Target, the homoprotocatechuate degradation operon regulator HpaR from Bordetella genomosp. 13: MREGLRAFSRSLPMTLLRAREAVMGRFRVILRDHGLTEQQWRVLRALNASSEPMRASELSDRTFISMPSLSRLLKTLEARGAIERAAHQDDLRVAQLSISKGGKDLVAIVGPLTEDTYGEITALVGAEELEQLQRLLNHVTASLGLPR

Starting binder, a 126-residue nanobody numbered sequentially along its chain: QVQLVESGGGLVQAGGSLRLSCAVSGRIFSVAILGWFRQAPGKEREFVATIRGLSGSTLYADSVKGRFTISRDTAKNMVFLQMNSLKIEDTALYYCAVNPRFLADEVDPASEFKYWGQGTQVTVSS

A model of the two together, with the target as the first chain:
């Protein structure tokens, strides 16, 4: 035990991944039906929650999307009219990103469907169990810190 | 559910004009991809025109470019097809359709459209 690897079933990163996949698998049905990827949805959710325009680097940090992947995502979202790009007030070379009116409408349609999915997950797992899980996950994050 | 109701079909002489309308139920109208397709007897359903709800960008089949215009009235949840310089080969049953996959890259295959109207007949005579 001490001299070898723990069992694969006891790998914490794999346990977290399996739990994430079980949860996200239910949301992916909604997203696929609307032609959205998980990463596109994360970007739209992050921008929709923000009262201020956001730099791409800040968005990358908040969404856990690499800058190369985010750059491609932002081009698509902008071309489709879901987000807007503007020059930074203090530096015209720095672009700032915000959700467009169309992007807000998109979130208003998909968001309630994702909330229904949360209700289904809660019914299957249990409200007390999910609350405890949230507390434990927050504790793990606070204890270990987030990478940059 | 999304409901679509087409209107405005009819008989028209070659070289004439006709405007098709489609009422689309629901909030999806403002963000979805909206399209017109047509099917002549004995032929496959073919793409005519689409408009993206989010951006307003349009795409047309080569056979109708310059003659047909897709447009929308978001306040009335209506999509239109203005058909000018009509030809006998434009005779078909015209369908309104909705693709709920808002950010789809390509929007012209009929297989991408989930919701369809009943169709309205357009007949072009010589």
């Amino acid at each position: 035990m001490r001299e070898g690897l723990r069992a694969f079933s006891r790998s914490l990163p794999m346990t977290l991944l399996r739990a994430r996949e079980a949860v996200m698998g239910r949301f992916r049905v909604i997203l696929r039906d609307h032609g959205l990827t998980e990463q596109q949805w994360r970007v739209l959710r992050a921008l929709n929650a923000s009262s201020e325009p956001m730099r791409a680097s800040e968005l990358s940090d908040r969404t856990f999307i690499s800058m190369p992947s985010l750059s491609r995502l932002l081009k698509t979202l902008e071309a489709r009219g879901a987000i807007e790009r503007a020059a930074h007030q203090d530096d015209l070379r720095v672009a700032q990103l915000s959700i467009s009116k169309g992007g807000k409408d998109l979130v208003a349609i998909v968001g309630p469907l994702t909330e229904d999915t949360y209700g289904e997950i809660t019914a299957l797992v249990g409200a007390e169990e999910l609350e405890q899980l949230q507390r434990l996950l927050n504790h793990v994050t606070a204890s270990l810190g987030l990478p940059r | 559910q999304v409901q679509l109701v087409e209107s405005g079909g009819g008989l028209v002489q070659a070289g004439g004009s006709l405007r098709l309308s489609c009422a689309v139920s629901g909030r999806i109208f403002s963000v979805a991809i909206l399209g017109w397709f047509r099917q002549a007897p004995g032929k496959e359903r073919e793409f005519v025109a689409t408009i993206r709800g989010l951006s307003g960008s349009t795409l047309y089949a080569d056979s109708v470019k310059g003659r047909f215009t897709i447009s929308r009235d978001t306040a009335k949840n209506m999509v239109f097809l203005q058909m000018n310089s009509l030809k006998i080969e434009d005779t078909a049953l015209y369908y309104c359709a909705v693709n709920p996959r808002f950010l789809a890259d390509e929007v012209d295959p009929a297989s991408e459209f989930k919701y369809w109207g009943q169709g309205t007949q357009v007949t072009v005579s010589s």

The site on HpaR brought together helical residues R32 to H34, the loop residues G35 and L36, a helix bearing R80, and a helical stretch from G102 to V110. The structures were all modelled, so every effect on binding should be read as a prediction.

In the starting binder, CDR1 placed R27 against target I109, and V31 against target D105 and L106. From CDR2, L54 rested on target G102, while R52 lay against the like-charged target R80. CDR3 contributed R101 beside target H34 and G35, F102 against H34, L106 and I109, and L103 against L36 and R80. The binder's own D105 formed a salt bridge with target R80.

## Mutant 1: F102→K

With F102→K introduced, the predicted verdict for binding was severe impairment. Binder F102 had laid its ring against target H34, L106 and I109 while making a backbone-to-backbone hydrogen bond with H34. With lysine, no reliable complex emerged. Lysine retains the backbone groups, so the likely problem was exchanging a broad, nonpolar ring for a flexible, charged chain on a largely hydrophobic surface.

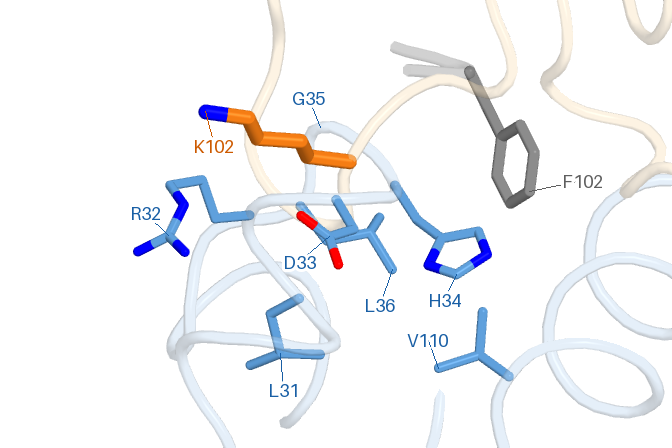
F102→K laid onto the earlier pose near target H34, L36 and V110, with the old side chain gray, the new one orange and target residues blue. In every panel, a dashed line is a polar contact in that particular model; the text counts only contacts that most of the models share.

## Mutant 2: L103→F + F113→Y

It seemed that L103→F + F113→Y left predicted affinity lower. Binder L103 had touched target L36 and R80, with a hydrogen bond from its backbone to R80. Phenylalanine reached further, to Q40, L77, A82 and L106, but that bond disappeared. Binder R27 also picked up target A108, while position 113 made no lasting contact as either residue. The larger ring may have displaced the CDR3 backbone, although the two mutations were never separated. Touching more of the target did not ensure a better design.

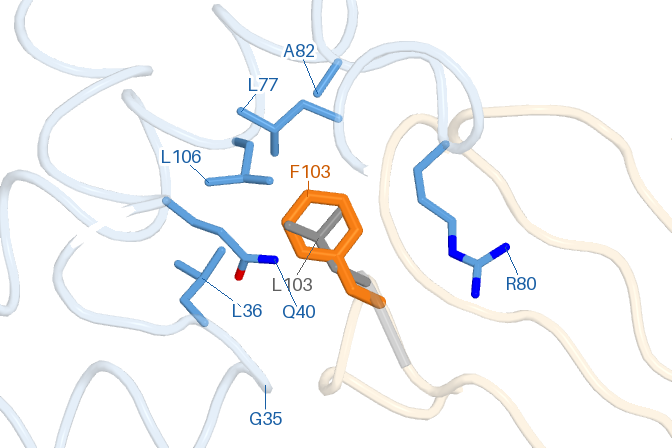
L103→F among target L36, Q40, L77, R80, A82 and L106.

## Mutant 3: S55→L

Carrying S55→L, the nanobody was predicted to bind far more weakly than the current lead. Serine, in CDR2, had only grazed target A79, R80 and G81, yet the leucine mutant could not be placed with confidence. A lightly touching residue can still occupy a tight space, and there may have been no room for a larger side chain.

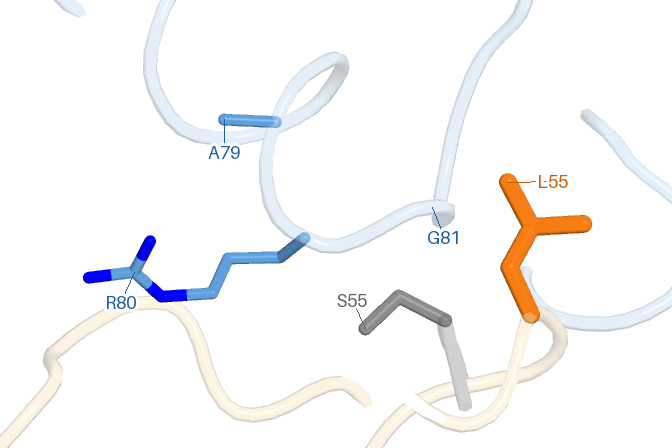
S55→L laid onto the earlier pose beside target A79, R80 and G81.

## Mutant 4: V31→N

Introduced into the current lead, V31→N produced a large loss in computed binding. Valine had rested against target D105 and L106, whereas asparagine left the binding arrangement uncertain. The two are similar in size, which suggested that polarity mattered: an amide pressed against leucine gives up water without gaining a hydrogen-bond partner there.

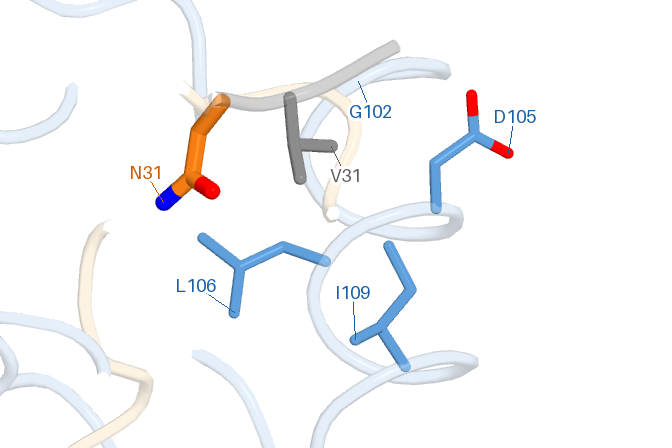
V31→N superimposed on the earlier pose near target G102, D105, L106 and I109.

## Mutant 5: F102→E

For predicted binding, F102→E was very harmful. The ring that had covered target H34, L106 and I109 was gone, and the model settled on no dependable complex. Opposite charges had now fared alike at this position, pointing to a need for nonpolar bulk.

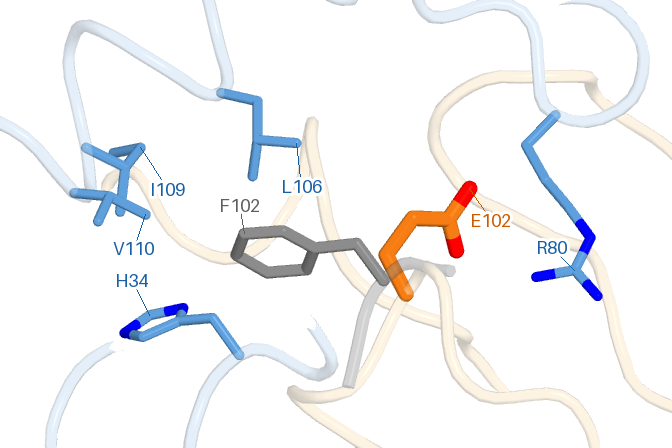
F102→E with target H34, R80, L106, I109 and V110.

## Mutant 6: A110→E

Once A110→E was introduced, the computed verdict was improvement. Neither alanine nor glutamate at this CDR3 position kept contact with HpaR, so the contacts did not explain the gain. An effect on loop shape or overall charge was possible. This mutant became the current lead.

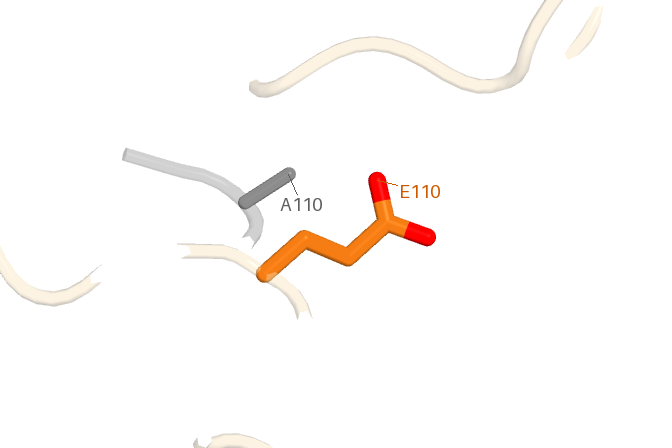
A110→E, with no target residue near enough to be drawn.

## Mutant 7: R27→T

It appeared that R27→T left modelled affinity much lower. In the current lead, binder R27 lay along target A108 and I109; with threonine, no convincing pose was found. Arginine offers a long hydrocarbon stem as well as a charge, and threonine may have been unable to supply either the reach or the electrostatic attraction.

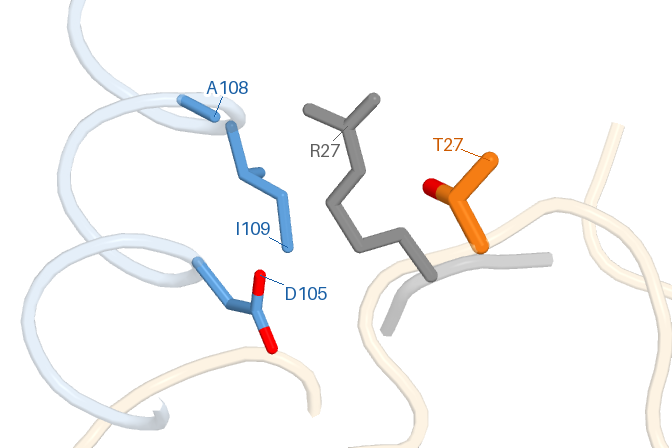
R27→T laid onto the earlier pose near target D105, A108 and I109.

## Mutant 8: R27→H

Carrying R27→H, the binder was expected to be much weaker than the current lead. Arginine's contacts with target A108 and I109 again gave way to an unresolved complex. Histidine is larger than threonine, but it is still shorter than arginine and mostly uncharged at neutral pH, so the same explanation could apply.

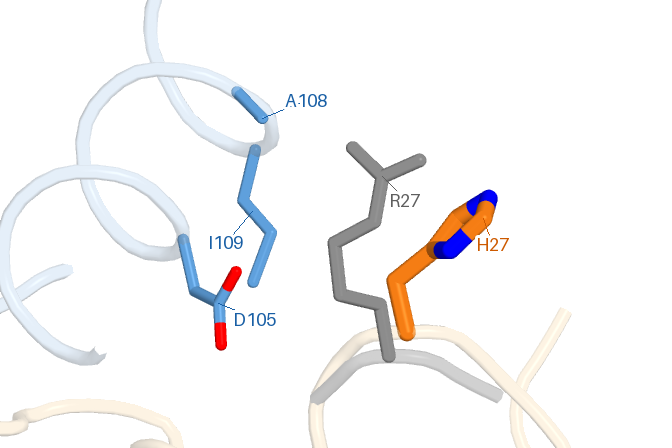
R27→H beside target D105, A108 and I109.

## Mutant 9: L103→E

Placed in the current lead, L103→E produced a steep loss in predicted binding. Leucine had nestled against target L36, R80 and L106, its backbone hydrogen-bonded to R80. The glutamate mutant had no trustworthy placement. A nearby arginine might look like an invitation for an acid, but burying a carboxylate between target leucines probably cost more than any salt bridge could repay.

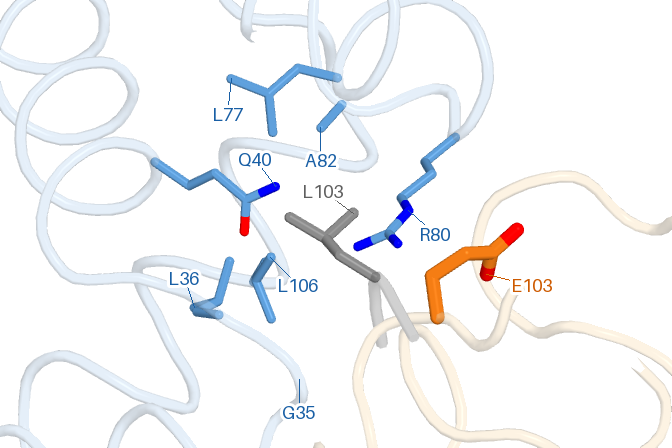
L103→E surrounded by target L36, Q40, L77, R80 and L106.

## Mutant 10: N99→S

For modelled binding, N99→S was beneficial. Binder position 99, near the start of CDR3, had no persistent target contact before or after. The smaller residue might have helped the loop settle, but the interface itself offered no explanation. The mutation joined A110→E in the current lead.

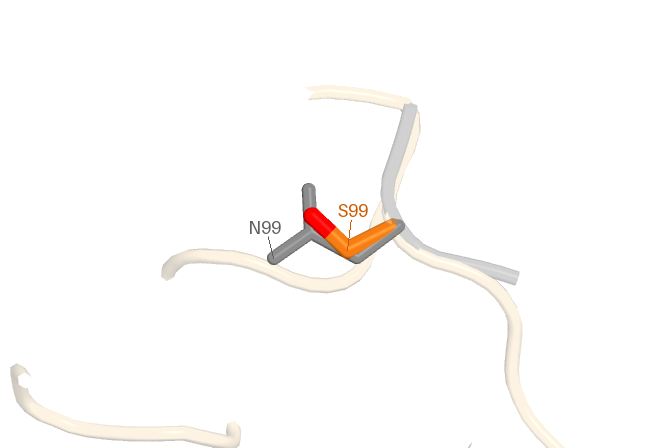
N99→S, with no target residue within drawing range.

## Mutant 11: P100→I

When P100→I was introduced, the prediction was improved binding. Proline had only brushed target D33 and H34, whereas isoleucine sat against H34. Binder R101 lost its own contact with H34, and binder R27 registered contact with target A108. Better coverage of the histidine, or release of proline's backbone constraint, could account for the gain. This mutation was carried forward.

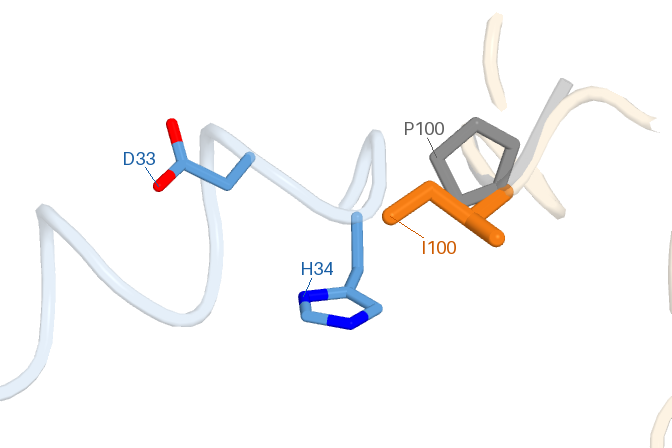
P100→I next to target D33 and H34.

## Mutant 12: R27→H

It seemed that R27→H, now tested in the updated lead, left computed affinity far lower. Here binder R27 had formed a salt bridge with target D105 besides touching A108 and I109. Histidine again yielded no credible complex. The changes in CDR3 had not made arginine dispensable, and the salt bridge suggested that its charge could matter alongside its length.

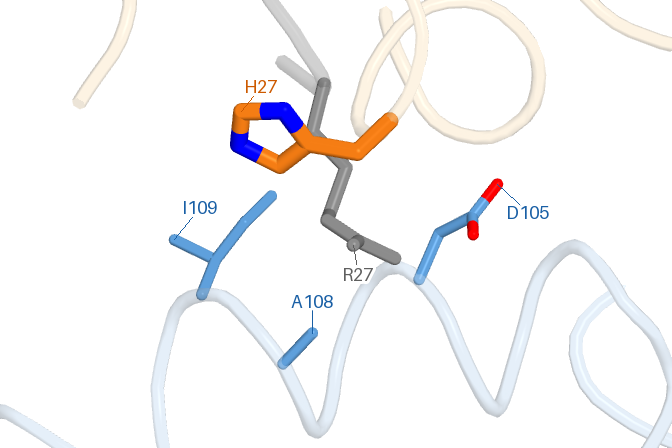
R27→H in the updated lead, with target D105, A108 and I109.

## Mutant 13: R101→K + P109→R

Carrying R101→K + P109→R, the nanobody was predicted to bind more strongly than the current lead. Binder K101 preserved arginine's hydrogen bond to the backbone of target R32 and its contact with G35, and added contact with D33. Binder L103 gained a backbone-to-backbone hydrogen bond with target G35 and reached Q40, while R27 lost A108. Binder position 109 had no regular target contact in either form.

CDR3 appeared to sit more snugly, though neither mutation could be credited alone. Both entered the current lead.

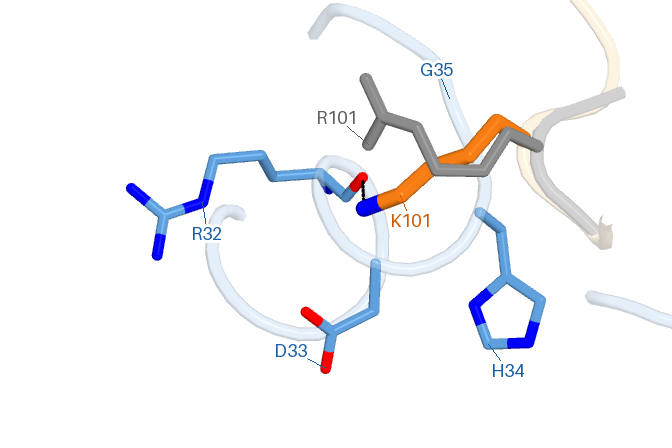
R101→K alongside target R32, D33, H34 and G35.

## Mutant 14: L54→V + K101→D

Introduced into the current lead, L54→V + K101→D produced a large drop in expected binding. Binder V54 kept leucine's contact with target G102 and added A82. Binder D101, however, merely skimmed target R32 to G35, without lysine's hydrogen bond to R32. Binder L103 lost its bond to G35 and its contact with Q40, and S55 lost contact with target R80, although V31 gained target I109.

Aspartate cannot donate lysine's hydrogen bond and might have been repelled by target D33. That was a plausible cause, but a contribution from L54→V could not be excluded.

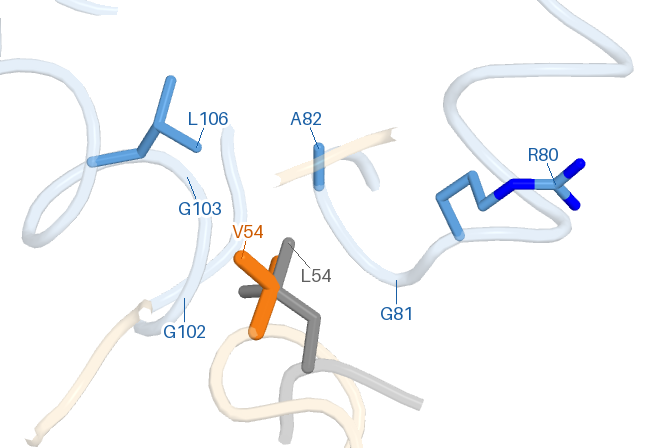
L54→V near target R80, A82, G102 and L106.

## Mutant 15: V31→K + S55→R

For predicted binding, V31→K + S55→R was severely harmful. Binder V31 had contacted target D105 and L106, and S55 now rested on target R80. The double mutant gave no well-defined pose. Lysine brought charge to a nonpolar contact, while arginine brought bulk and like charge toward R80. Either could have sufficed, consistent with the earlier single mutants at these positions.

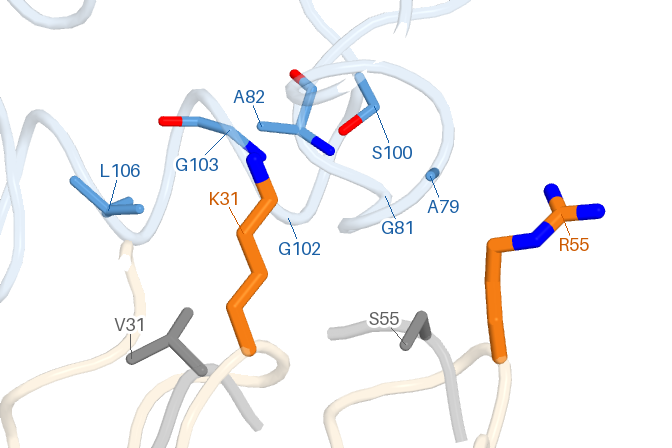
V31→K + S55→R laid onto the earlier pose near target A79, G81, A82, G102 and L106.

## Mutant 16: I100→H

With I100→H introduced, the computed verdict was essentially no change. Histidine retained isoleucine's contact with target H34 and added a hydrogen bond to the backbone of D33. Binder K101 traded its bond to target R32 for a backbone bond and a salt bridge with D33, and F102 gained target L36. The new polar interactions may only have repaid the lost bond and the cost of shedding water. The current lead kept I100.

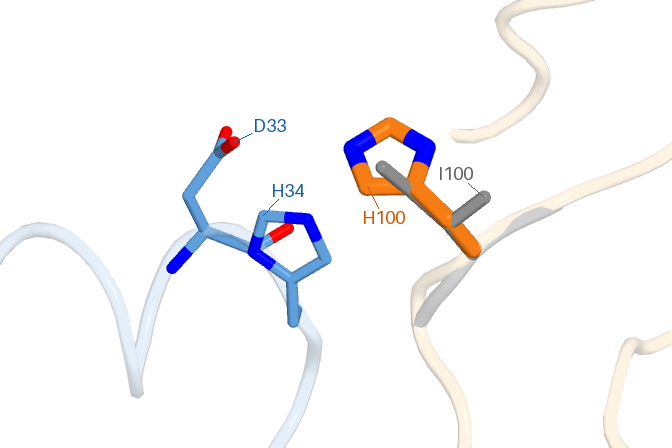
I100→H beside target D33 and H34.

## The final design

The best design was mutant 13, carrying N99→S + P100→I + R101→K + P109→R + A110→E, all in CDR3. It had a confidently modelled interface and was predicted to bind far better than the starting nanobody.

Final sequence: QVQLVESGGGLVQAGGSLRLSCAVSGRIFSVAILGWFRQAPGKEREFVATIRGLSGSTLYADSVKGRFTISRDTAKNMVFLQMNSLKIEDTALYYCAVSIKFLADEVDRESEFKYWGQGTQVTVSS

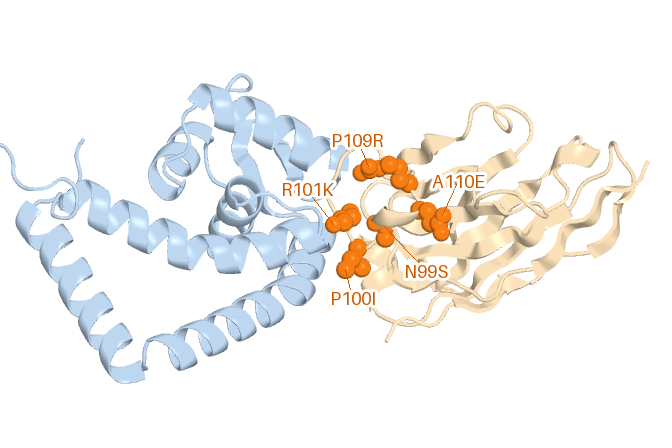
The whole final complex, with the target pale blue, the binder pale orange and side chains that differ from the start as orange spheres.

## What the predictions favored

HpaR's modelled interface favored a nonpolar core: binder F102 against target H34, L106, I109 and V110, and L103 against L36, Q40, R80 and L106. Backbone hydrogen bonds secured that core, from F102 to target H34, from L103 and A104 to G35, and from L103 to R80.

Around it, the predictions favored a long, positive side chain at binder 27, a compact hydrophobic one at 31 and a small one at 55. Isoleucine or histidine suited binder 100, and a basic hydrogen-bond donor at 101 suited target R32 and D33. The binder's D105 kept its salt bridge to target R80 but was never varied. Gains at binder 99 and 110 suggested that CDR3 positions outside the interface also deserved attention.

The substitutions to avoid, on these predictions, were charges at 102, an acid at 103, polar residues at 31, bulk at 55 and shorter residues at 27. Phenylalanine at 103 and aspartate at 101 were also suspect, although each was tested only alongside another mutation.